User: The target is an FeS-binding protein from Cyanobacteriota: MSTIVYVCTTCASTWQNGKKVGTSGGEILLATLEAENGTTNLTIKPVNCMSACSHACCVAFAAPGKYSYIFGDLHPEVAGDILDCARTYDTKTDGMIGWNERPEALKKTLIARLPAL

The starting nanobody is: QVQLVESGGGLVQAGGSLRLSCAASGNYSKVYVVGWYRQTPGSQRELVATILRIEDKDAGNTNYVDSVKGRFTISGDNAKNTVYLQMSSLKPEDTAVYYCNLETMLRGARYVYSYWGQGTQVTVSS

The predicted pose of the binder on its target:
């Protein structure tokens, strides 16, 4: 199984009368990641919520047997950095990414790291 | 602040073609989505097509409503900061006011800003 990059598509949404209006920031980020993804080892998957609503936009890296990472405060403009970091994650047997291996946009934006199941 | 100016509407015979233009100006993100919407009297605006725009790169993903697939093409020109809707094989059912929409997430924002142009009339006669 390849590395999965989860993207929260409800992050940065506008709501009117209980209904989502327009395109969310997460949807813009998802589309940007898909447009810039040049590797077959990364799977980009939408997800409805990762409990980081105050820190849009959010993504997560996950793979079997590896640590999982959740990042927030990501703007769609940093999609390239997200993909670079995900590619580095993919090379790690346990998913552990060193501080100096993370692009600047992903150094202080880590929300959580979870051990492998 | 973003401003959008549509142009290219008009009267055309069924089977004909038109190209709509949406010129964007103002301060917004390097990544944004431009959409064309249309509206007939008494109805809500409906999506026609969208294009993802990334500054200094080729146009990103495009999407179309089923009723225009194969007939309409959305494209962009980064040098002119303009998005086009090329409409071919026009039908009387395509008659509507066409609106340009730009959606972008400004840095530091918690949501997407949405901007609209004033609309341009497209009339397709039988």
């Amino acid at each position: 199984m390849s590395t999965i990059v989860y993207v929260c598509t409800t992050c940065a949404s506008t709501w009117q009368n209980g209904k989502k209006v327009g395109t969310s920031g997460g949807e813009i980020l998802l589309a940007t990641l898909e447009a810039e993804n040049g590797t077959t080892n990364l799977t980009i998957k939408p997800v409805n919520c990762m409990s980081a609503c105050s820190h849009a936009c959010c993504v997560a890296f996950a793979a079997p047997g590896k640590y999982s990472y959740i990042f927030g405060d990501l703007h769609p403009e940093v999609a390239g950095d997200i993909l670079d970091c995900a590619r580095t994650y993919d090379t790690k047997t346990d998913g552990m990414i060193g501080w100096n291996e993370r692009p600047e946009a992903l150094k202080k934006t880590l929300i959580a790291r979870l051990p492998a199941l | 602040q973003v401003q959008l100016v549509e142009s290219g509407g008009g009267l055309v015979q069924a089977g004909g073609s038109l190209r709509l233009s949406c010129a964007a100006s103002g301060n917004y993100s390097k990544v944004y989505v431009v959409g064309w919407y249309r509206q007939t009297p008494g109805s809500q605006r409906e999506l026609v097509a969208t294009i993802l725009r990334i500054e200094d790169k080729d146009a990103g993903n495009t999407n179309y409503v089923d009723s225009v697939k194969g007939r309409f093409t959305i494209s962009g020109d980064n040098a002119k900061n303009t998005v086009y809707l090329q409409m071919s094989s026009l039908k009387p059912e395509d008659t509507a006011v066409y609106y340009c929409n730009l959606e972008t997430m400004l840095r530091g924002a918690r949501y997407v800003y949405s901007y609209w142009g004033q609309g341009t009339q497209v009339t397709v006669s039988s």

How does it sit on the target?

Advisor: All structures and binding effects here are computed, with nothing measured. Residues are numbered sequentially along each chain, not by an antibody scheme.

In CDR1, Ser29 and the Lys30 backbone hydrogen-bond to target Glu77, Val31 nestles against target Thr32, Pro76 and Glu77, and Val33 meets target Ile28. CDR2 lays Leu52, Ile54 and Lys57 along a target helix. In CDR3, Glu103 hydrogen-bonds to target Thr23, Met105 and Val112 supply nonpolar packing, and Arg107 and Arg110 form salt bridges with target Glu77 and Asp73, respectively.

User: What does p.Leu106Pro do to the binder?

Advisor: Predicted affinity increases, making this variant the incumbent, the design that further swaps build on. Either CDR3 residue only grazes target His75, so contacts don't explain the gain. Proline may stiffen the loop in a useful shape.

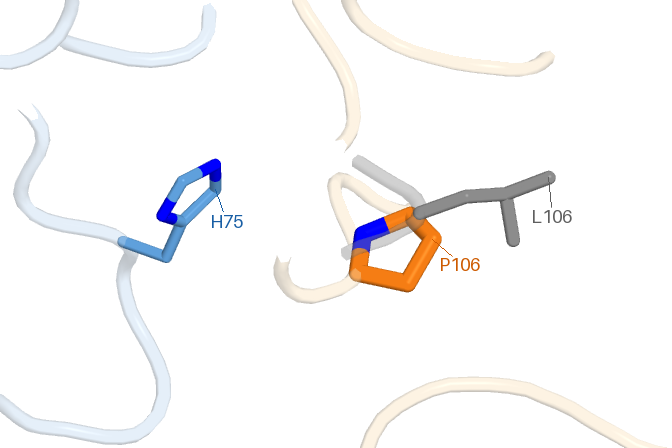
The p.Leu106Pro swap near target His75, with the old side chain gray, the new one orange and the target blue. Throughout, dashed lines are the polar contacts of just the one model drawn; the description keeps to bonds found in a majority of the models.

User: And p.Val33Lys + p.Leu52Ile?

Advisor: It ranks far worse and is dropped. Binder Ile52 rests on target Ala31 as leucine does, but Lys33 gives up valine's packing against target Ile28 and merely brushes Thr23. Putting a charge at a nonpolar contact is the likelier cause, though neither swap is isolated.

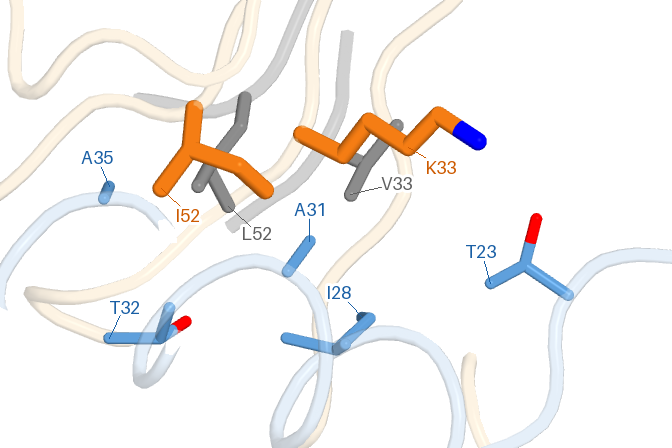
Swaps p.Val33Lys + p.Leu52Ile with target Thr23, Ile28 and Ala31.

User: What about p.Lys30Ser + p.Tyr111Gly?

Advisor: The pair is predicted to be harmful, so the incumbent stays. Its Lys30 only skims target Glu77, whereas Ser30 hydrogen-bonds there. In CDR3, Gly111 removes a ring lying lightly against target Ala12 and Thr14 and may loosen the loop. Either swap could be responsible.

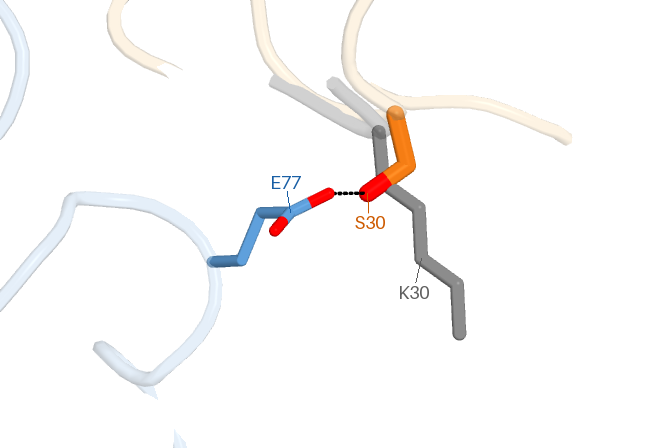
The p.Lys30Ser swap beside target Glu77.

User: How does p.Ile54Thr + p.Glu103Gln fare?

Advisor: Predicted affinity decreases sharply, and neither is kept. The smaller Thr54 in CDR2 loses most of isoleucine's contact with target Glu36. Binder Gln103 preserves the hydrogen bonds to target Thr23 but lacks glutamate's charge. The cost could lie in packing, charge or both.

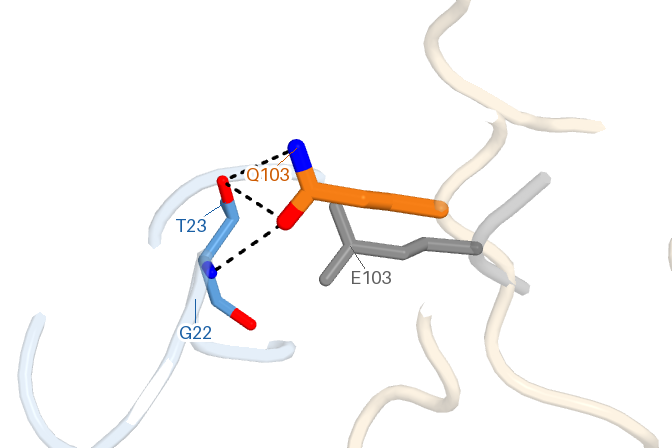
The p.Glu103Gln swap with target Gly22 and Thr23.

User: What happens with p.Val31Asp + p.Leu52Phe?

Advisor: This variant ranks far below the incumbent. Binder Asp31 forfeits valine's packing and brings a negative charge near target Glu36, which probably repels it. Binder Phe52 spreads beyond target Ala31 to Thr23, Glu27 and Ile28. Meanwhile target Glu36 loses binder Ile54 and gains another acidic neighbor, binder Glu55.

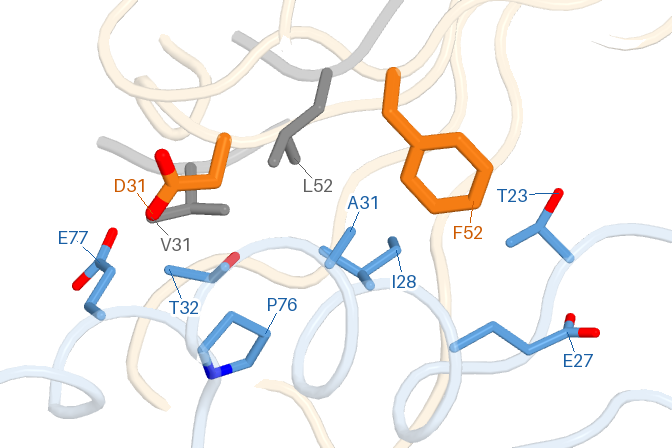
Swaps p.Val31Asp + p.Leu52Phe among target Ile28, Ala31, Thr32 and Pro76.

User: And p.Lys30Ser alone?

Advisor: It ranks worse and is set aside. The Ser30 backbone hydrogen-bonds to target Glu77, and binder Arg110 gains a bond to the target's Ser54 backbone, so the contacts don't account for the loss. Lysine's positive charge may suit this acidic neighborhood even without close contact.

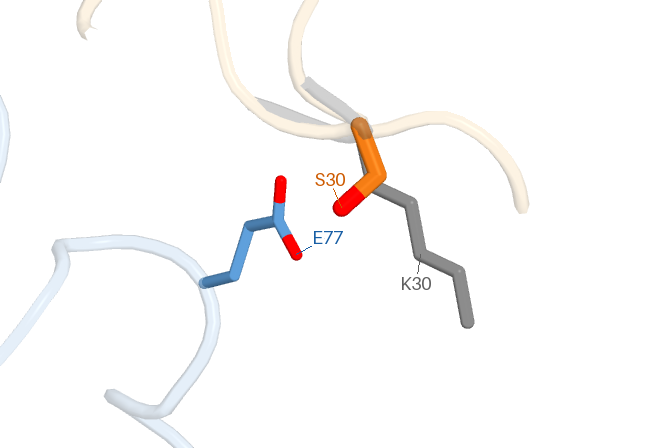
The lone p.Lys30Ser swap near target Glu77.

User: What does p.Glu55Arg + p.Pro106Leu give?

Advisor: Predicted affinity decreases, so the incumbent stands. Neither residue at CDR2 position 55 steadily touches the target. Leu106 still grazes target His75, while binder Val33 loses its hold on target Ile28. Undoing the helpful proline is a plausible explanation.

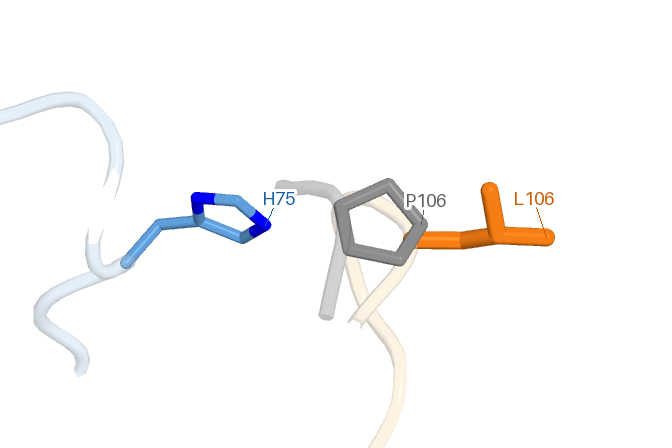
The p.Pro106Leu swap beside target His75.

User: How about p.Val31Ala + p.Gly108Asp?

Advisor: Together they are predicted to be very harmful and are discarded. Binder Ala31 scarcely reaches target Ile28, Thr32 and Pro76, and binder Ser29 loses its bond to target Glu77. CDR3 position 108 only skims target His75 either way. Alanine is probably too small, although the added acid may also contribute.

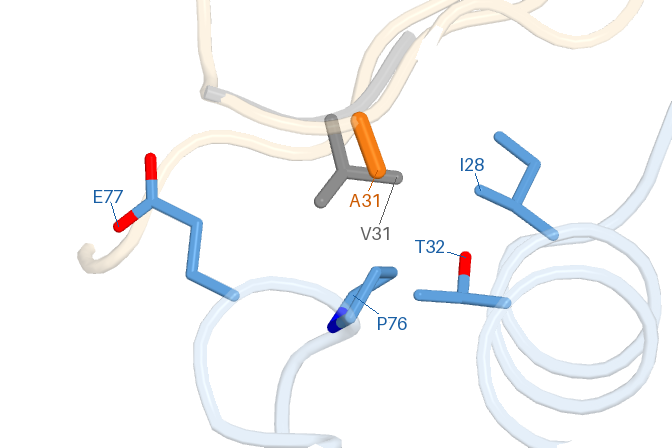
The p.Val31Ala swap with target Ile28, Thr32, Pro76 and Glu77.

User: What is the effect of p.Asp58Pro?

Advisor: It is predicted to be harmless but brings no gain, so Asp58 stays. This CDR2 position makes no lasting target contact with either side chain.

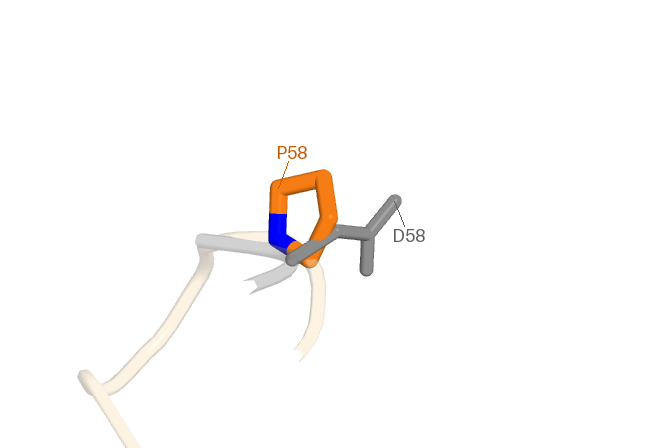
The p.Asp58Pro swap, with no target residue near enough to draw.

User: And p.Arg53Ile + p.Arg107Pro?

Advisor: The variant ranks better and becomes the incumbent. CDR2 position 53 has no steady target contact before or after. Binder Pro107 still leans on target Glu77 but sacrifices arginine's salt bridge. Elsewhere, binder Lys57 gains packing against target Glu36, and binder Ser29 loses its bond to target Glu77. Adjacent prolines may steady CDR3, though the two swaps can't be separated here.

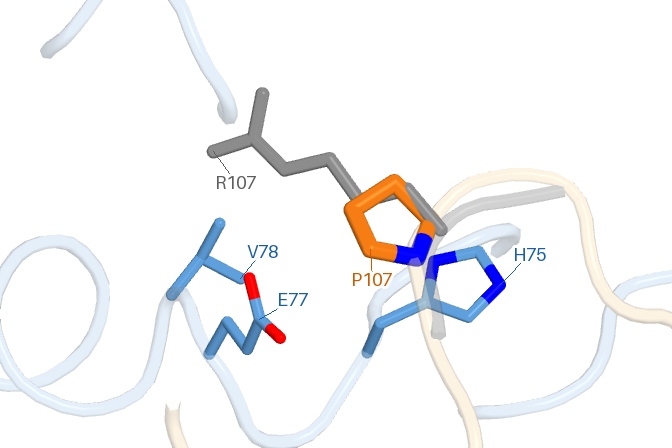
The p.Arg107Pro swap with target His75, Glu77 and Val78.

User: What about p.Val31Tyr?

Advisor: Predicted affinity decreases greatly, so valine stays. Tyr31 keeps the contacts with target Thr32, Pro76 and Glu77, and adds packing and a hydrogen bond to target Glu36. More contacts evidently need not mean a better fit; the ring may be too bulky for this spot.

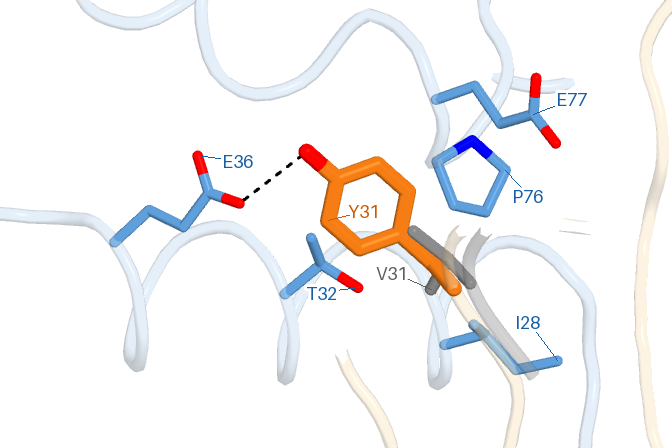
The p.Val31Tyr swap among target Thr32, Glu36, Pro76 and Glu77.

User: How does p.Pro106Tyr + p.Pro107Arg compare?

Advisor: It ranks worse, and both prolines remain. Binder Tyr106 hardly meets target His75, while Arg107 lies against that histidine and regains the salt bridge to target Glu77. Those gains may not repay the loss of loop rigidity.

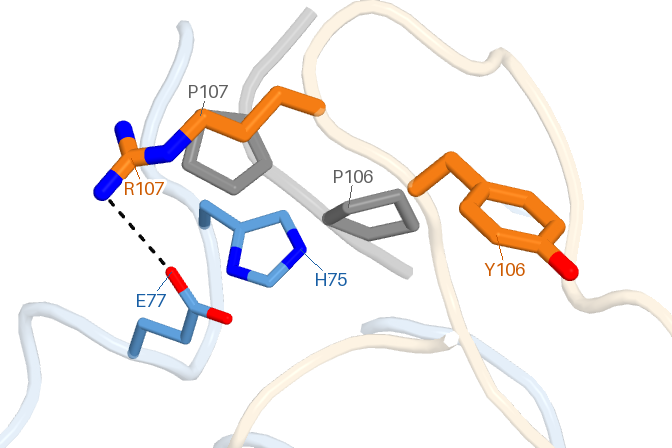
Swaps p.Pro106Tyr + p.Pro107Arg near target His75 and Glu77.

User: And p.Ala109Ser?

Advisor: Predicted affinity is essentially unchanged, and the swap isn't adopted. In CDR3, the Ala109 backbone hydrogen-bonds to target His75, whereas Ser109 has no stable contact, suggesting that this bond matters little.

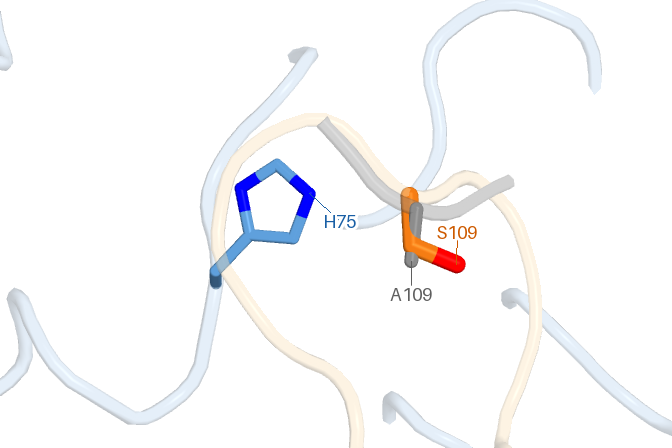
The p.Ala109Ser swap beside target His75.

User: What comes of p.Val33Leu + p.Tyr111Phe?

Advisor: The pair is predicted to be helpful, and both join the incumbent. Binder position 33 shifts its packing from target Ile28 to Thr23, and binder Leu52 picks up target Thr32. Phe111 sheds tyrosine's hydroxyl and remains peripheral, brushing target Thr14 as well as Ala12. A longer nonpolar residue may fill position 33 better, but neither swap can take sole credit.

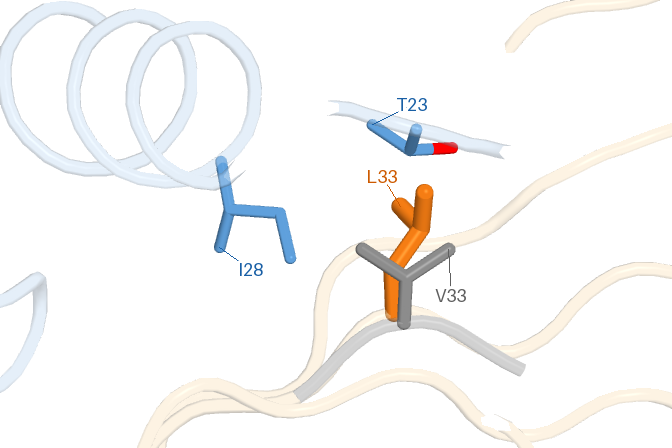
The p.Val33Leu swap with target Thr23 and Ile28.

User: What about p.Asp58Pro + p.Pro107Arg?

Advisor: This ranks worse, leaving the incumbent in place. Binder position 58 still has no steady contact. Arg107 restores the salt bridge to target Glu77, but binder Val31 and Met105 lose packing against target Pro76 and Gly25, respectively. Since p.Asp58Pro alone is neutral in an earlier design, losing Pro107 is the probable cause.

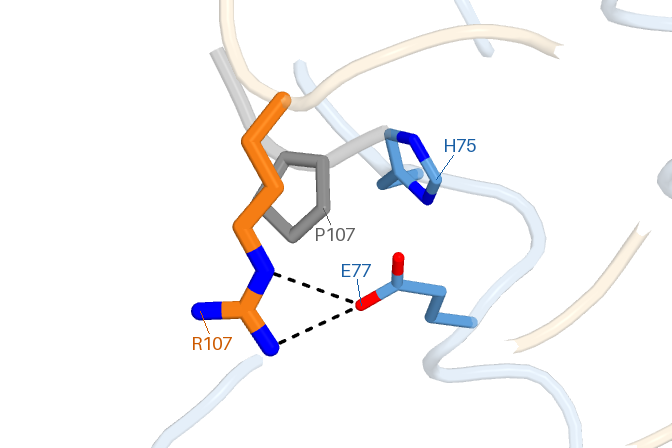
The p.Pro107Arg swap near target His75 and Glu77.

User: And p.Ser29Asp + p.Pro106Gly?

Advisor: Predicted affinity decreases steeply, and neither carries forward. Binder Asp29 loses serine's faint contact with target Glu77, and neighboring Lys30 lets go of that glutamate too, suggesting charge repulsion. Binder Gly106 gains a backbone hydrogen bond to target His75 but may make CDR3 too flexible, and binder Met105 slips off target Gly25.

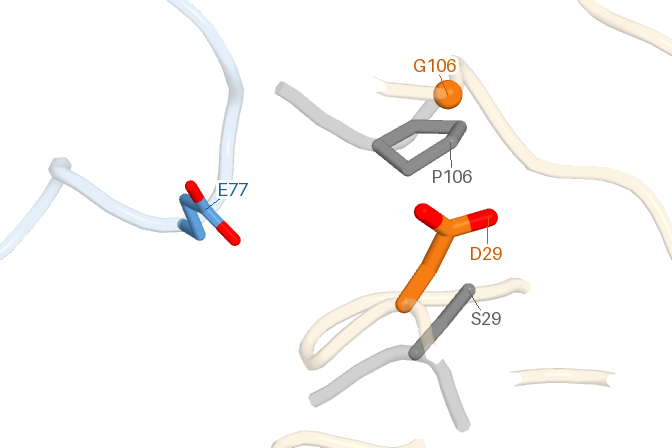
Swaps p.Ser29Asp + p.Pro106Gly with target Glu77.

User: Which design is best overall?

Advisor: The one carrying p.Val33Leu + p.Arg53Ile + p.Leu106Pro + p.Arg107Pro + p.Tyr111Phe. It ranks far better than the start, and its interface is modelled with moderate confidence.

Its sequence is: QVQLVESGGGLVQAGGSLRLSCAASGNYSKVYLVGWYRQTPGSQRELVATILIIEDKDAGNTNYVDSVKGRFTISGDNAKNTVYLQMSSLKPEDTAVYYCNLETMPPGARFVYSYWGQGTQVTVSS

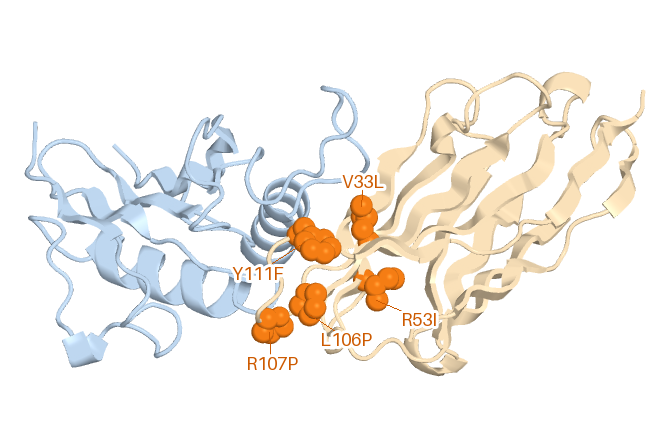
The final complex, with the target pale blue, the binder pale orange and side chains that differ from the start as orange spheres.

User: So what does this target want from a binder?

Advisor: The predictions favor well-sized nonpolar side chains and, apparently, a stiff CDR3. Binder Val31, against target Thr32, Pro76 and Glu77, outranks tyrosine and, in paired swaps, alanine and aspartate. The preferred design puts Leu33 and hydrogen-bonding Glu103 on target Thr23, Leu52 and Ile54 along the target helix, and Lys30 beside target Glu77. Binder Met105 and Val112 add nonpolar packing, though neither is varied. Proline is favored at binder positions 106 and 107, even at the price of a salt bridge.

The predictions argue against serine at binder position 30 and, on the evidence of paired swaps only, against acids at 29 or 31 near the target's glutamates, or lysine at 33. An extra hydrogen bond or salt bridge seems a poor trade for snug packing or loop rigidity.